# Designing a minibinder against a Sphingomonadales multicopper oxidase domain-containing protein

The target is a multicopper oxidase domain-containing protein from Sphingomonadales.

Target sequence: MRLSLFLLTPLLLAAAPPDWGTAHELEVRLSSFAFTPERIELKSGDAYRLHLVNTAGGGHNFDAPEFFAKAQVAATDRPRIAKGTIELKGGETADIRFVAPAPGTYKLHCSHLLHASFGMTGEIVVH

Starting binder sequence: GYTEKDFIKFFKSLSPDRQQQFIDIVNGRASEEDVLDFKSTLSPKQLRNLKEAMIQAEEYMKKHGLSNQ

A model of the two together, with the target as the first chain:
């Protein structure tokens, strides 16, 4: 007489949303046709709050479509990103919460005409 | 190097329509057609100085509270 083994099926819990309260703070300044820092170092799977500051008088953008396509961006922040780009008027700031994507190097530039040709570029390196 | 006074002289030398094109370029609102049209109006010296003129324009706008114009 075999003992009936109740299969202990683990309850599939819905994944908890990221804990934005413990997110790493990250600031990137846009100024003088430059990103500061130009090389942004992230850890895959960690949560971040990206604080963008355009300290210049003219408009710039944070264009990283491959990065934003693969990062897990907070739903309430997603509308700030248009086609992988965050536009910032002179003096404007923006905040984007995300979980860093798979390891890799993601291109960053300002896509405004002449700004990119003047070398306003950077990279997002995920480890 | 290129100064605020150089920028002011350059900007004042532009017609009102070209001044508006330059502002739109600095603010990232210009189309490719507008950028090419604007550049076609510049002397070789002005083209060489264009990056510095845009940097000085950004500083001038920040200093005088003209950002987002």

All structures and binding effects described here are computed, and none has been measured.

## The hydrophobic surface around target Phe33, Leu113 and Phe118

Trial 1, V35A+M54L+I55Y, gives a large predicted loss against the starting design, which remains the parent. In that parent, binder Val35 on helix 3 rests against target Leu113 and Leu114. On helix 4, Met54 lies against target Phe33 and Phe118, and Ile55 also meets Phe33. The variant cannot be placed reliably on the target. Shrinking, branching and enlarging these side chains together may spoil their fit, but no edit can be singled out.

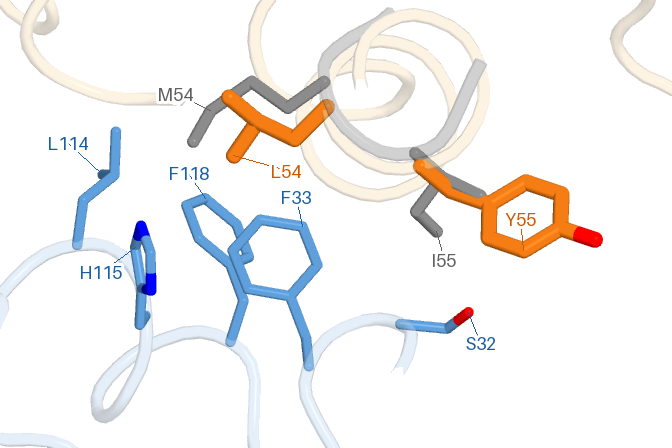
M54L and I55Y near target Phe33, Leu114 and Phe118, with old side chains in gray, new ones in orange and target residues in blue. Each close-up shows one of several predicted models, with close polar atoms joined by dashes; the description keeps to bonds found in a majority of the models.

With K51P in trial 2, predicted affinity falls sharply. Binder Lys51 lies along target Phe118 and hydrogen-bonds to its backbone. Proline cannot donate a hydrogen bond and tends to distort helices, so it probably harms both the contact and helix 4 itself. No dependable pose emerges, and the parent stands.

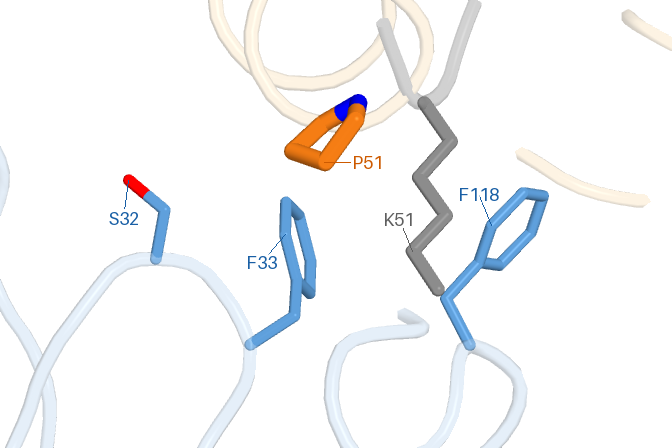
K51P beside target Ser32, Phe33 and Phe118.

Trial 3, E32S, is predicted to be tolerated, with no gain, and is not kept. Binder Glu32 on helix 3 only grazes target Leu113, as does the serine. Neither the length nor the charge of the glutamate seems to matter here.

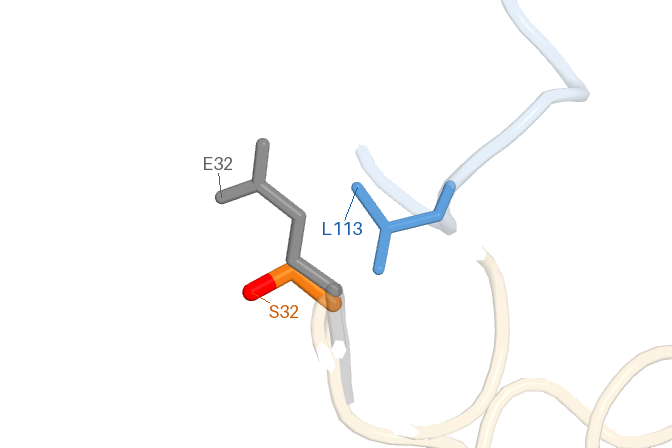
E32S near target Leu113.

In trial 4, I55K+S67K+N68L ranks worse and is set aside. It replaces binder Ile55, a hydrophobic partner of target Phe33, with a charged residue. It also alters the binder's C-terminal tail, where Ser67 hydrogen-bonds to the backbone of target Gly57 and touches Gly90, and Asn68 leans on target Lys89. The variant's pose is uncertain, and either region could be responsible.

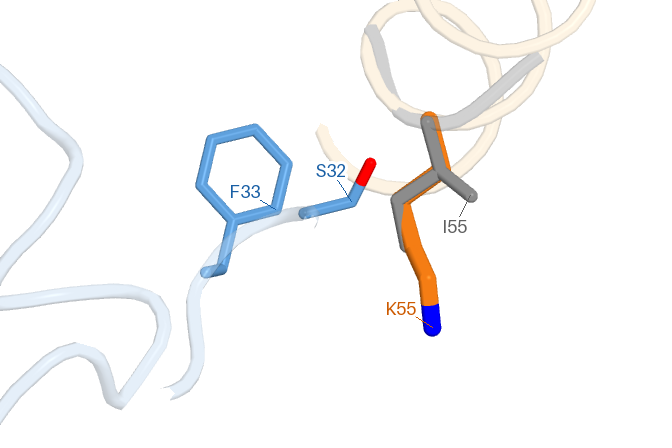
I55K beside target Ser32 and Phe33.

E32K, in trial 5, leaves predicted affinity about level, so the parent keeps Glu32. The lysine brushes target Leu113 just as the glutamate does. With negative, neutral and positive residues ranking alike, binder position 32 appears to sit at the rim of the interface.

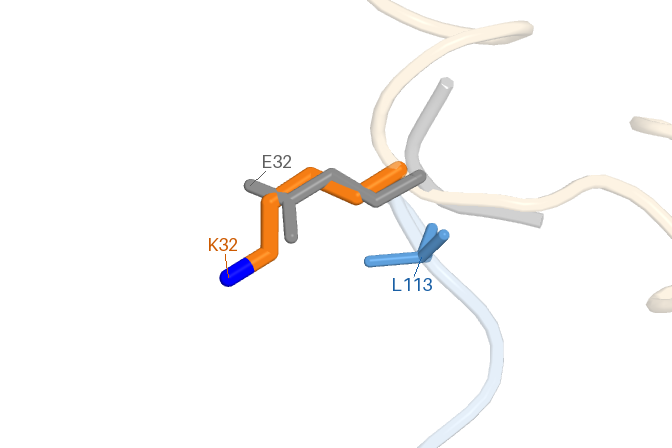
E32K near target Leu113.

## The target's glycine-containing loops

Trial 6, V26W, is predicted to bind far worse and is dropped. Binder Val26 on helix 2 sits just within reach of target Gly58, Gly59 and His115. Glycines let a partner approach the backbone closely, and there may be no room for an indole. The model finds no convincing pose, so a clash remains an inference.

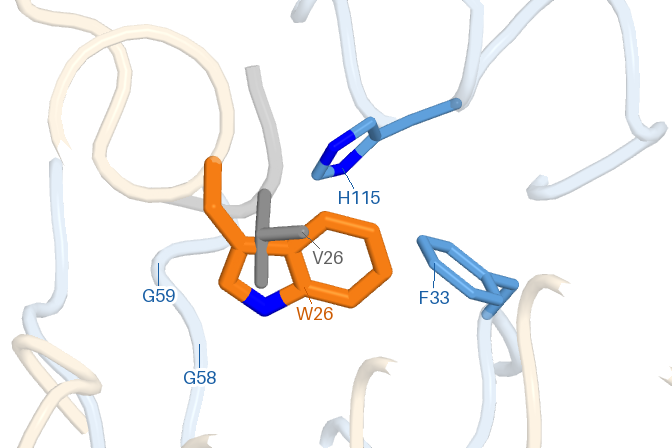
V26W, laid onto the parent's pose, with target Phe33, Gly58, Gly59 and His115.

N68W brings a predicted loss in trial 7 and is not kept. Binder Asn68 rests against target Lys89. Tryptophan can lie favorably along a lysine, but this variant has no reliable placement, which suggests that the spot suits something smaller and more polar.

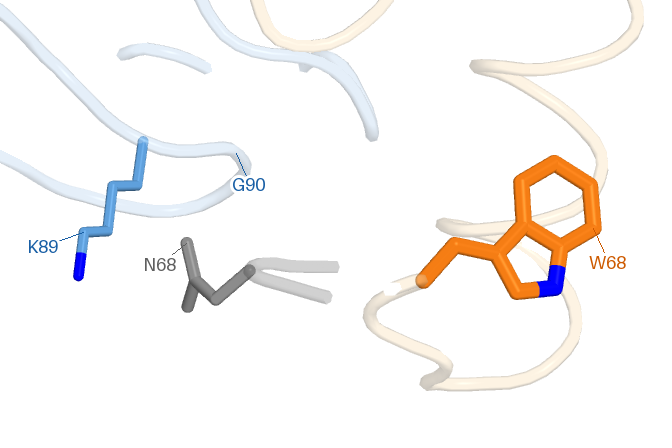
N68W, laid onto the parent's pose, with target Lys89 and Gly90.

## Binder helices 3 and 4 and their neighbors

Trial 8, K12E+K39Y+A53D, gives a predicted gain and becomes the parent. Binder positions 12, on helix 1, and 53, on helix 4, have no lasting contact with the target before or after. On helix 3, Lys39 only skims target Leu114, whereas Tyr39 settles against it, and binder Leu36 now reaches target Leu113. Binder Met54 loses its contact with target Phe118, and Met61 its contact with Gly57. An aromatic ring covering a leucine is a plausible source of the gain, though this trial alone cannot separate the edits.

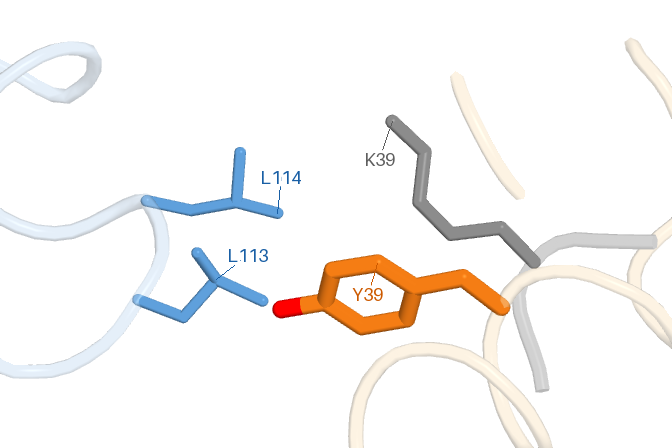
K39Y beside target Leu113 and Leu114.

Predicted affinity falls with K51L in trial 9, and Lys51 stays. Leucine keeps the lysine's contacts with target Phe33 and Phe118 but lacks its hydrogen bond to the Phe118 backbone. Elsewhere, binder Val26 loses the parent's backbone hydrogen bond to target Gly59, and Leu36 leaves Leu113. New contacts, including a hydrogen bond from binder Asn27 to Gly59, do not compensate. Lysine probably suits this site because it offers both a hydrocarbon stem for the rings and a donor at its tip.

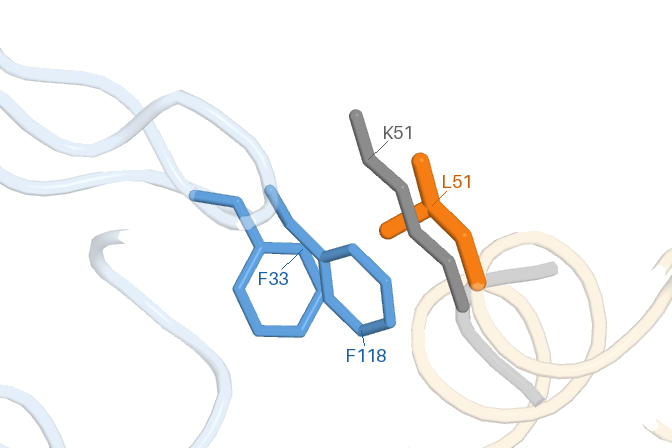
K51L beside target Phe33 and Phe118.

Trial 10, Y39F+S67T+N68Y, is predicted to be damaging and is not adopted. Binder Phe39 still covers target Leu114, but the tail loosens: Thr67 and Tyr68 only brush the target, losing the hydrogen bonds that Ser67 and Asn68 make to the backbones of Gly57 and Gly90. Binder Val26 and Leu36 also let go of target Gly59 and Leu113, while helix 4 picks up some contacts. The tail is a reasonable suspect, but a role for the missing Tyr39 hydroxyl cannot be excluded.

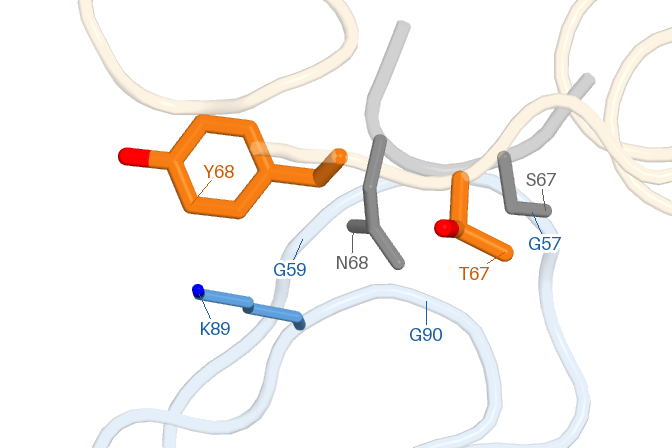
S67T and N68Y near target Gly57, Gly59, Lys89 and Gly90.

T41S ranks better in trial 11 and joins the parent. Neither threonine nor serine at this helix 3 position holds a contact with the target, and the only change at the interface is that binder Ser67 sits less snugly against target Gly57. The contacts do not explain the gain.

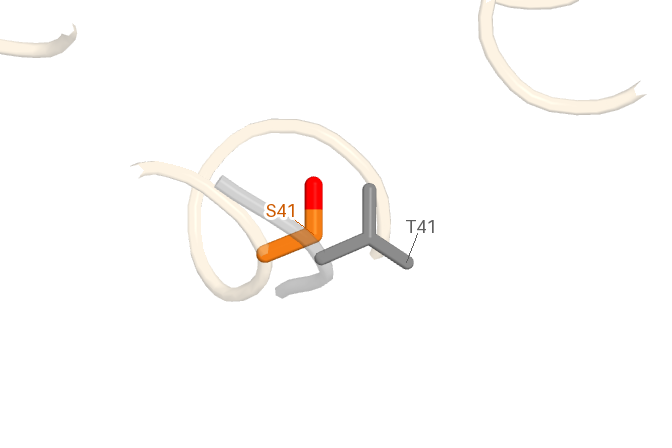
T41S, with no target residue close enough to be drawn.

In trial 12, M54Q produces a large predicted loss, so Met54 is retained. In the parent, this binder methionine lies against target Phe33. Glutamine is similar in length, but its polar amide is probably a poor substitute for a thioether beside an aromatic ring. The variant's position on the target is unresolved.

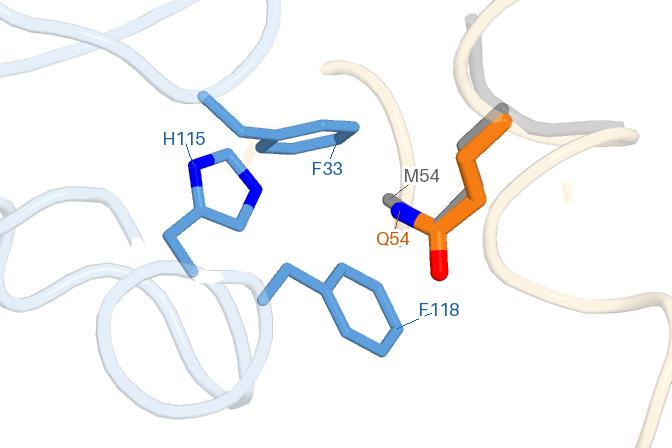
M54Q among target Phe33, His115 and Phe118.

Trial 13, Y39K, ranks far worse and is discarded. The restored lysine makes no sustained contact where the tyrosine covers target Leu114, and binder Leu36 slips off target Leu113. Binder Met54 regains target Phe118, and Met61 and Ser67 close on Gly57, without rescuing the design. Because Glu12 and Asp53 are still present, this reversal isolates Tyr39 as important and supports it as the main contributor in trial 8.

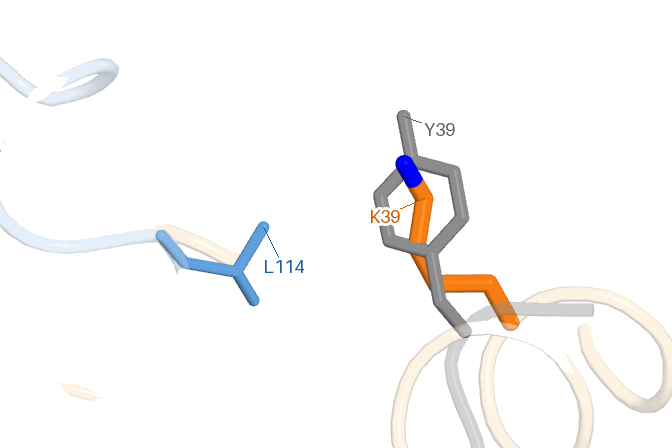
Y39K beside target Leu114.

E58S is predicted to bind worse in trial 14, and the parent is unchanged. Binder Glu58 on helix 4 extends across target Gly57 and Gly58 to hydrogen-bond with target Ser32 and His60. Serine bonds to the backbone of the glycines instead, and binder Ser67 draws closer to target Gly57 and Gly90. The loss suggests that these nearer contacts cannot replace the reach of a long side chain with a carboxylate tip.

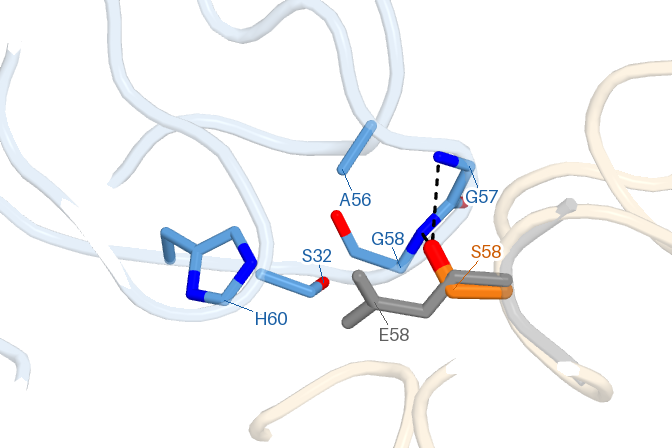
E58S with target Ser32, Gly57, Gly58 and His60.

With V35Q in trial 15, predicted affinity rises sharply, and the variant becomes the parent. Binder Val35 touches both target Leu113 and Leu114, while Gln35 touches only Leu113. Binder Met54 recovers target Phe118 and Ser67 settles on Gly57, now with Tyr39 still in place. Glutamine favors helices more than β-branched valine does and may let the binder seat better. Both recovered contacts also appear in worse-ranked variants, however, so they do not account for the gain by themselves.

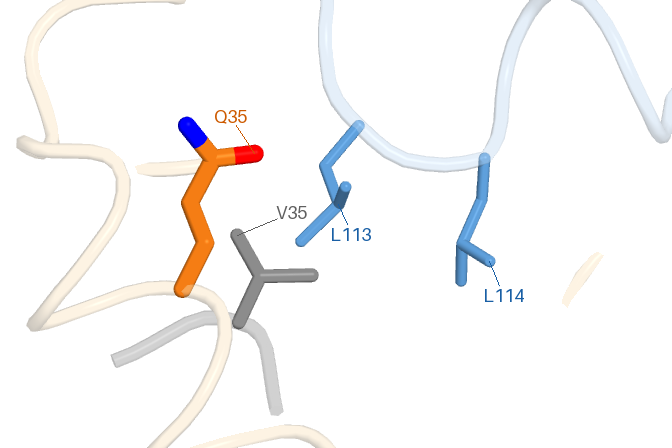
V35Q beside target Leu113 and Leu114.

## The binder's tail and helix 4

Trial 16, N68H, gives a predicted loss and is not carried forward. Like binder Asn68, the histidine leans on target Lys89 and hydrogen-bonds to the Gly90 backbone, and binder Ser67 even adds a contact with Gly90. The contacts offer no explanation, although every larger or more hydrophobic replacement at position 68, alone or in combination, has ranked worse.

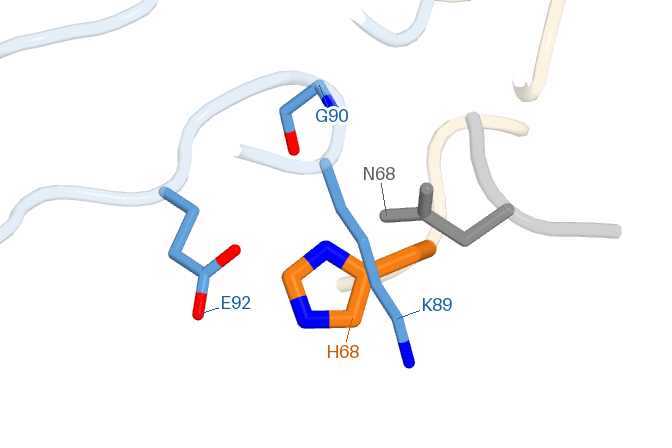
N68H near target Lys89, Gly90 and Glu92.

In trial 17, E32D+K51V+K62Y is predicted to bind far worse, and the parent stands. The edits remove the side chains of binder Lys51 and Lys62, which hydrogen-bond to the backbones of target Phe118 and Thr55, and the variant has no trustworthy pose. Earlier trials make Lys51 a likelier cause than the permissive position 32, but the blame cannot be divided.

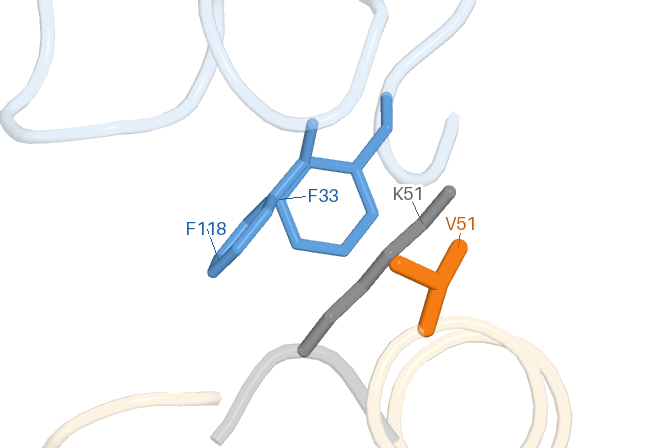
K51V beside target Phe33 and Phe118.

## The resulting design

The best design is the one from trial 15, carrying K12E+V35Q+K39Y+T41S+A53D. It is predicted to bind far better than the start, and its interface is modelled with confidence.

Final binder sequence: GYTEKDFIKFFESLSPDRQQQFIDIVNGRASEEDQLDFYSSLSPKQLRNLKEDMIQAEEYMKKHGLSNQ

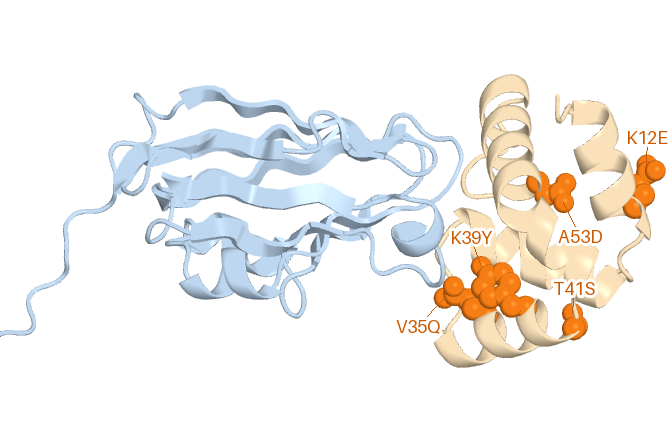
The whole final complex, with the target in pale blue, the binder in pale orange and the side chains that differ from the start as orange spheres.

## What this target wants from a binder

The predictions favor covering two hydrophobic patches. Target Leu113 and Leu114 are met by binder Gln35, Leu36 and Tyr39, with tyrosine strongly preferred to lysine at 39 and glutamine to valine at 35. Target Phe33 and Phe118 are met by binder Leu50, Lys51, Met54 and Ile55. Position 54 appears to need a nonpolar side chain, and position 51 a long one that can donate a hydrogen bond.

Along the target's loops, the predictions favor keeping the hydrogen bonds. Binder Glu58 reaches target Ser32 and His60, while binder Val26, Lys62, Ser67 and Asn68 bond to the backbones of target Gly59, Thr55, Gly57 and Gly90, respectively. Lys62 and Ser67 are never edited alone, so their individual value is less certain.

Binder position 32 accepts either charge, and serine is favored at 41 for reasons the contacts do not reveal. The predictions advise against bulky rings at 26 and 68, proline or leucine at 51, glutamine at 54 and a short side chain at 58.